# Nanobody changes against NusA

Target, the probable transcription termination protein NusA from an Altiarchaeales archaeon: MSRIKISADDLQLIKLFEKTTGARVKDCVHGEGAIGFIVAEGDMGLAIGKNGSKIKKVKDAMKSNIIVVEYSDNESNFLKNIFHPVPVKKLDLTMQDGKKSAKIQVAKKDRGKAIGEGGVKIKMARIIAERHHNIAEIILQTV

Starting nanobody, numbered sequentially rather than by an antibody scheme: DVQLQASGGGSVQAGGSLRLSCVASQNLDRFRFVGWYRQVPGSQRERVALIFKTALFYAGSVEGRFTISRDNAKNSIYLQMNNLKPEDSAVYYCRATRDSEYWGQGTQVTVSS

This is the structural model for those sequences.
């Protein structure tokens, strides 16, 4: 289990997210162009809400692009969760000299969604993967 | 470099009001969080009020009595403090964060019974 430190400022954002959605939040991460919230396993439905109603309220309250990721203790499942709703076709984890690297394959038609506008999604994915599972590199490939 | 200049402190009787001001040397839109903290000698600084985008956060002890606001045209952050209590006596610091945190020099608020 990684030791995650959350700033006092970010705890206020977490409280607002939890109050708005009912989901339990494990972490809040700031990326270029988005705020990432890692929710407890099983709480993704609460975080999103019916027809996205809850996540829309969060986006409005924070005036920010929000990326929600479901937590998993399993590295492979967590990586797939980060790219949700984009299907991951193949995932290869390797380790060399204590450095983890993930190769993630998506359909050619999904490459843009996996990267996100301005690279927002892939940049957030790299931050979250390193922070929670010590994955130093994500290589995105198409099939 | 970022500079924050706090002002508006003073002495007031309990039940009174004060308005604190903090002027930033840069556009407020460049900061992720802006807000006010306070410190009593011998204690840690505590959050009083915080702005993130349009979301406002208050310490429970001041909610309903204090109002934080910002004026982007003046690069200023304000704290309106109403119904002041002796327990509100402290040095008040404005704070702004971007990649790192920046603090004002503080302004003393003293509330007598």
């Amino acid at each position: 289990m990684s030791r995650i430190k959350i700033s006092a400022d970010d705890l206020q954002l977490i409280k607002l997210f939890e109050k708005t959605t009912g989901a339990r939040v494990k972490d809040c991460v700031h990326g270029e162009g988005a705020i990432g919230f890692i929710v407890a396993e099983g709480d993704m439905g609460l975080a999103i809400g019916k027809n996205g109603s809850k996540i829309k309220k969060v986006k409005d309250a924070m005036k920010s692009n929000i990326i929600v990721v479901e937590y998993s203790d399993n590295e492979s499942n967590f990586l797939k969760n980060i790219f949700h709703p984009v299907p991951v076709k193949k995932l290869d984890l390797t380790m060399q000299d204590g450095k983890k690297s993930a190769k993630i394959q998506v359909a050619k038609k999904d490459r843009g969604k996996a990267i996100g506008e301005g690279g927002v999604k892939i940049k957030m994915a790299r931050i979250i993967a390193e922070r929670h599972h010590n994955i130093a590199e994500i290589i995105l490939q198409t099939v | 470099d970022v500079q924050l200049q706090a002002s508006g402190g003073g002495s007031v009787q309990a039940g009174g009001s004060l308005r604190l001001s903090c002027v930033a040397s840069q556009n407020l839109d460049r900061f992720r969080f802006v807000g006010w903290y306070r410190q009593v000698p011998g204690s840690q600084r505590e959050r009083v009020a915080l702005i993130f985008k349009t979301a406002l956060f208050y310490a429970g002890s001041v909610e309903g009595r204090f109002t934080i606001s910002r004026d982007n045209a003046k690069n200023s952050i304000y704290l309106q403090m109403n119904n002041l209590k002796p327990e509100d006596s402290a040095v008040y610091y404005c704070r702004a964060t971007r990649d790192s945190e920046y603090w004002g020099q503080g302004t003393q608020v003293t509330v007598s019974s």

Every structure and effect on binding described here is computed, not measured.

## Step 1: T54V

Predicted binding strength for the T54V variant is higher than for the starting sequence. In the binder's CDR2, Thr54 rests against Lys63 in a target loop, and valine keeps that contact. Replacing the hydroxyl with a methyl preserves the branched shape and probably suits the hydrocarbon stretch of the lysine better. This variant becomes the parent sequence.

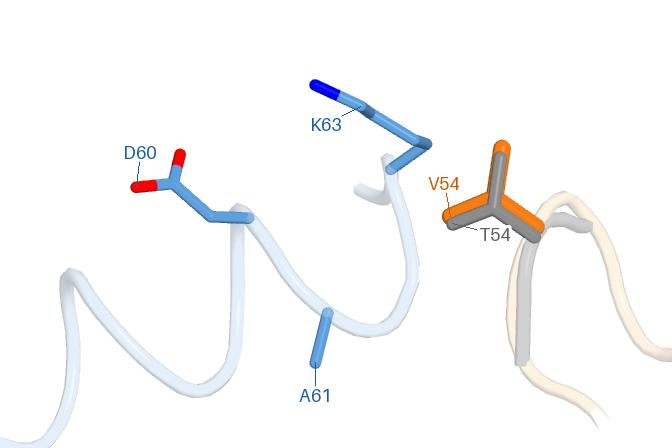
T54V, with the old side chain in gray, the new one in orange and target residues Asp60, Ala61 and Lys63 in blue. Throughout, dashed lines are the polar contacts of just the one model drawn; a bond that most other predictions lack is treated as absent in the text.

## Step 2: F33H

We'd call F33H a heavy loser for predicted binding. Phe33, in CDR1, lies against Asp9 and Leu13 on a target helix, and with histidine there the nanobody cannot be placed reliably. The smaller, more polar ring may cover the leucine poorly. The parent sequence keeps Phe33.

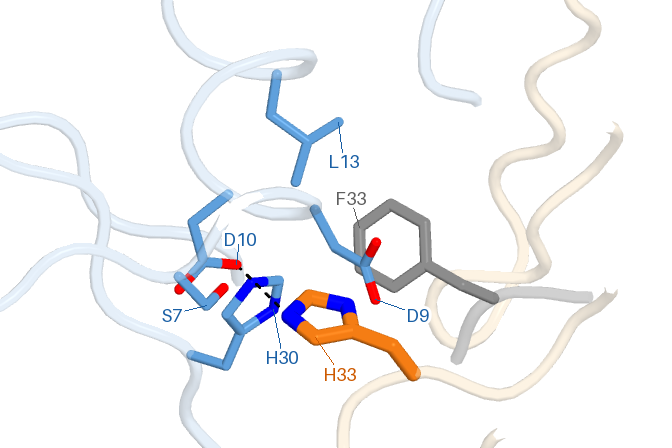
F33H beside target residues Ser7, Asp9, Asp10, Leu13 and His30.

## Step 3: T97S+D99G

Our model estimates that T97S+D99G diminishes binding. Both positions are in CDR3. Thr97 only grazes the target's Asp9, whereas serine forms a hydrogen bond to it; binder position 99 has no lasting target contact as either aspartate or glycine. The contacts do not explain the decline, and the pair is dropped.

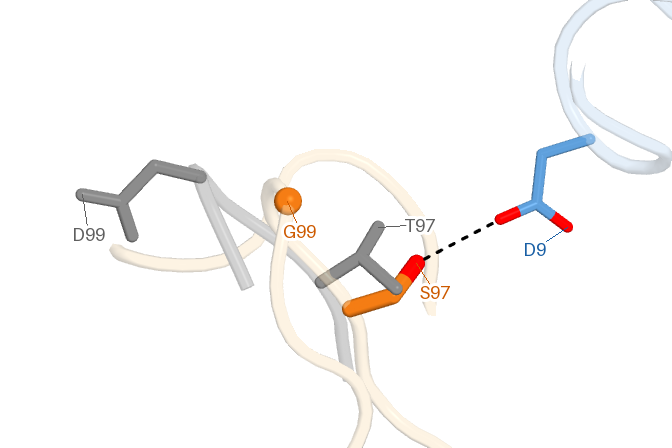
T97S+D99G, shown with target residue Asp9.

## Step 4: D99G

For D99G alone, the prediction is essentially no effect on binding. Neither residue at this CDR3 position engages the target steadily, which fits the result. The decline in step 3 therefore seems to involve T97S or the combination. The parent sequence retains Asp99.

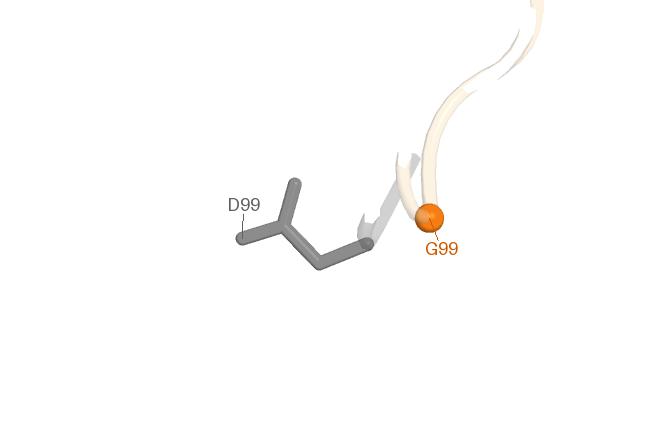
D99G, with no target residue near enough to be drawn.

## Step 5: K53W+F57L

Computed binding strength for the K53W+F57L variant is far lower than for the parent sequence. In the parent's CDR2, Lys53 touches target Met62, while Phe57 spreads across target Gln12, Leu13 and Leu16. The variant has no dependable binding geometry. Leucine may cover too little of the helix, or tryptophan may crowd its surroundings, but the effects cannot be separated. Neither change is kept.

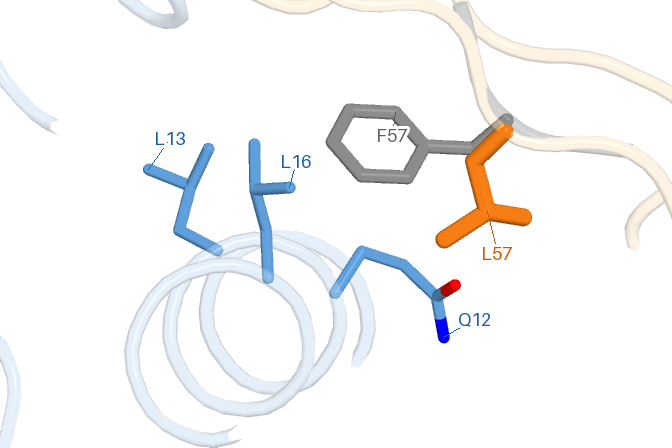
F57L overlaid on the earlier design's pose, with target residues Gln12, Leu13 and Leu16.

## Step 6: D29S

D29S counts as a loser for modelled binding, by a wide margin. Asp29 of CDR1 has no persistent contact with the target, yet serine leaves the placement of the nanobody uncertain. Direct contacts offer no explanation; the aspartate might support the loop's shape or the local charge balance. Asp29 stays.

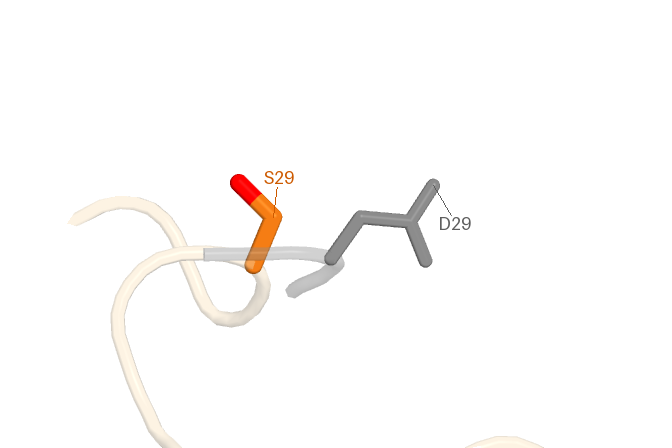
D29S, with no target residue within drawing range.

## Step 7: K53Y+A55F

Our model estimates that K53Y+A55F sharply weakens binding. Before the change, binder Lys53 leans on target Met62, and its CDR2 neighbor Ala55 just brushes target Leu16 and Ala61. Afterward, no convincing complex emerges. The added aromatic rings may be more than this part of the interface can hold, though either change alone could be responsible. Both are discarded.

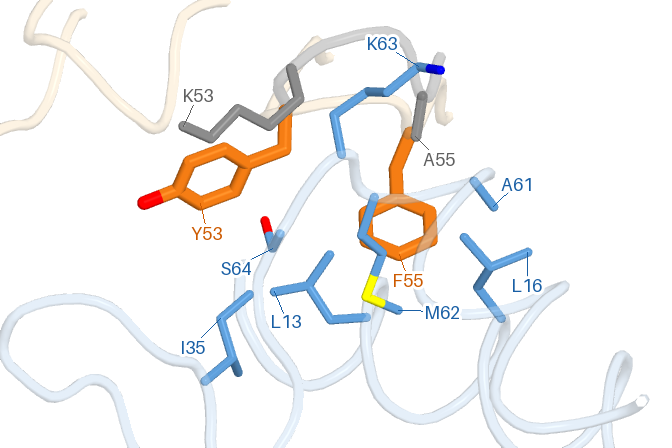
K53Y+A55F overlaid on the earlier design's pose, with target residues including Leu16, Ala61, Met62 and Lys63.

## Step 8: L50F+F57W

Against this target, L50F+F57W is predicted to be strongly unfavorable. Both CDR2 positions face the same helix: binder Leu50 meets target Asp9 and Gln12, and binder Phe57 meets target Gln12, Leu13 and Leu16. With both enlarged, the model cannot settle on an arrangement. A plausible reading is that the extra bulk holds the helix away from the nanobody. The parent sequence is unchanged.

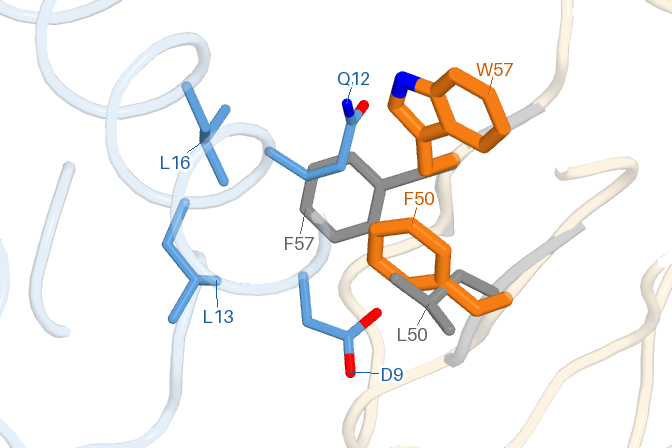
L50F+F57W superimposed on the earlier design's pose, with target residues Asp9, Gln12, Leu13 and Leu16.

## Step 9: F33H+F52Y

Expected binding strength for the F33H+F52Y variant is much lower than for the parent sequence. Binder Phe33 covers target Asp9 and Leu13, while Phe52 in CDR2 spans from that leucine to the target's strand residues His30 and Ile35. The variant yields no trustworthy complex. Both changes add polarity around a largely hydrophobic patch, but F33H does comparable damage alone, so the effect of tyrosine remains unknown. Neither is carried forward.

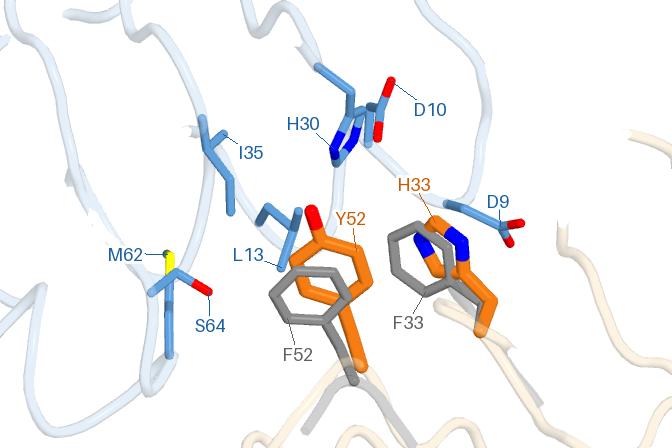
F33H+F52Y overlaid on the earlier design's pose, with target residues including Asp9, Leu13, His30 and Ile35.

## Step 10: R95W

We'd rate R95W a severe loser for predicted binding. Arg95 in CDR3 forms a salt bridge with the target's Asp9, and with tryptophan the nanobody's position becomes doubtful. A rigid, neutral ring cannot replace the positive charge facing that carboxylate, which likely explains the loss, although its bulk may contribute. Arg95 is retained.

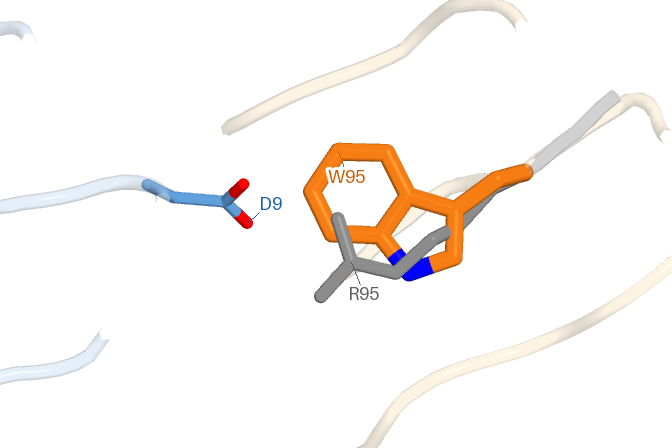
R95W superimposed on the earlier design's pose, with target residue Asp9.

## Step 11: F33E+V54F

Our model estimates that F33E+V54F greatly diminishes binding. In the parent, Phe33 sits against target Asp9 and Leu13, and Val54 against target Lys63; the variant has no reliable fit. Glutamate would bring a negative charge near the aspartate and remove hydrophobic cover from the leucine. That reading agrees with step 2, but the larger ring at binder position 54 may also matter. Both changes are dropped.

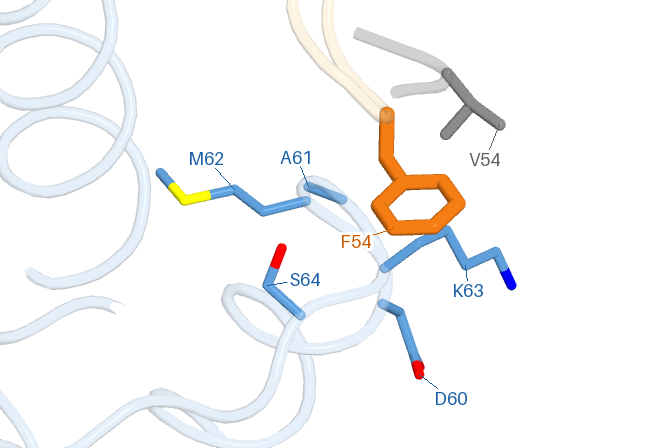
V54F overlaid on the earlier design's pose, with target residues Asp60 through Ser64.

## Step 12: R32S+F52I

The computed verdict on R32S+F52I is strongly unfavorable for binding. Arg32 in CDR1 lies against target His30, and Phe52 in CDR2 contacts the same histidine along with target Leu13 and Ile35. After the changes, the binding geometry is unresolved. The smaller side chains may fail to reach these strand residues, though neither can be blamed individually. The parent sequence stands.

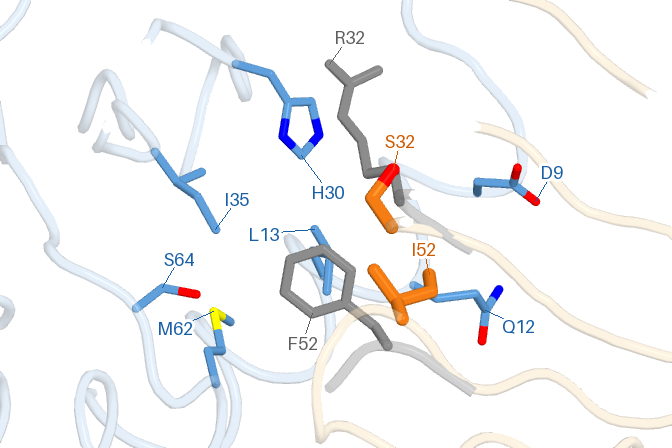
R32S+F52I superimposed on the earlier design's pose, with target residues including Leu13, His30 and Ile35.

## Step 13: A55V+L56A

Predicted binding strength for the A55V+L56A variant is higher than for the parent sequence. Where Ala55 in CDR2 only skims target Leu16 and Ala61, valine nestles against target Met62. Binder position 56 makes no sustained target contact before or after. Elsewhere, the binder's framework Arg47 loses its hydrogen bond to target Gln12, and binder Lys53 no longer rests on target Met62.

A compact hydrophobic side chain is a good partner for methionine and may outweigh those losses, but an indirect contribution from L56A cannot be excluded. Both changes join T54V in the parent sequence.

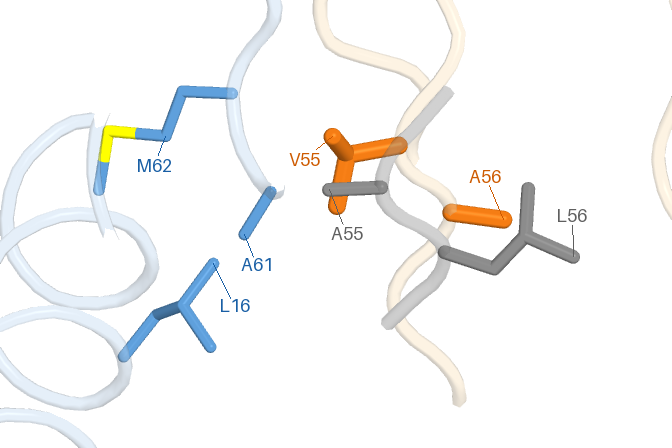
A55V+L56A beside target residues Leu16, Ala61 and Met62.

## Step 14: F33W

We'd call F33W a loser for modelled binding. Tryptophan at this CDR1 position touches the same target residues as phenylalanine, Asp9 and Leu13. The setback is milder than that of histidine in the earlier parent, suggesting that a hydrophobic ring preserves the interface while phenylalanine's size fits it better. Phe33 stays.

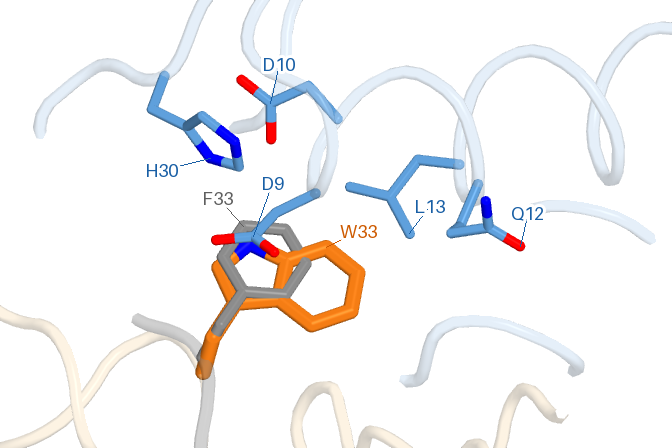
F33W beside target residues Asp9, Asp10, Gln12, Leu13 and His30.

## Step 15: T97S

Our model estimates that T97S leaves binding about the same. As in step 3, serine in CDR3 turns a glancing contact with target Asp9 into a hydrogen bond. The bond may only repay the cost of taking these polar groups away from water. Since T97S and D99G are each neutral alone, their joint decline may come from the combination, although the parent sequence here is different. T97S is not kept.

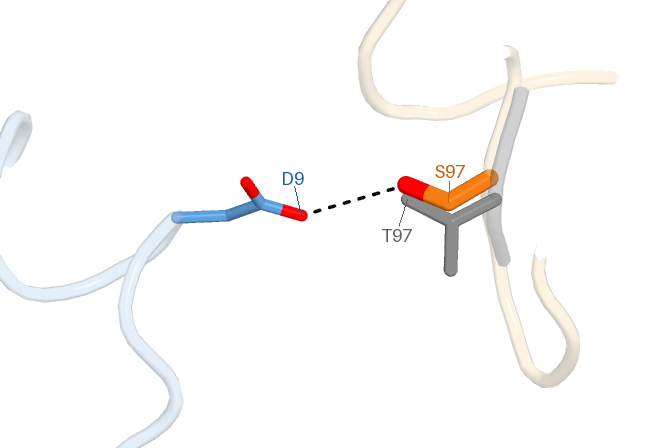
T97S, shown with target residue Asp9.

## The resulting design: T54V+A55V+L56A

The best design overall carries T54V+A55V+L56A: DVQLQASGGGSVQAGGSLRLSCVASQNLDRFRFVGWYRQVPGSQRERVALIFKVVAFYAGSVEGRFTISRDNAKNSIYLQMNNLKPEDSAVYYCRATRDSEYWGQGTQVTVSS

It is predicted to bind far better than the starting nanobody, and its modelled interface is moderately confident. All the retained changes lie side by side in CDR2.

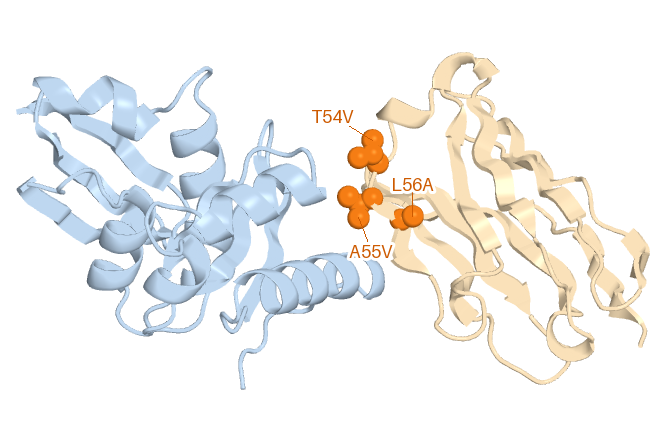
The whole final complex, with the target in pale blue, the binder in pale orange and the side chains of T54V+A55V+L56A as orange spheres.

## What this target wants from a binder

The predictions favor phenylalanines at binder positions 33, 52 and 57, gathered around the target's Leu13 and extending to its Leu16, His30 and Ile35. The evidence is most direct for position 33, since the others change only in pairs. They also favor arginine at binder position 95, opposite target Asp9. Around this core in the final model, binder Leu50 touches target Asp9, binder Arg47 lies against target Gln12, and binder Arg32 and Lys53 form hydrogen bonds to target His30 and Ser64, respectively.

Near the target's Met62 and Lys63, the predictions favor modest hydrophobic side chains: valine at binder position 54, and valine at 55 together with alanine at 56.

They disfavor a more polar or larger ring at binder position 33, tryptophan in place of Arg95, and serine in place of Asp29, even though that aspartate has no steady target contact. Paired changes that put larger aromatics into CDR2, or shrink Arg32 and Phe52 together, also fare badly. An extra hydrogen bond from binder position 97 to target Asp9 brings no predicted gain.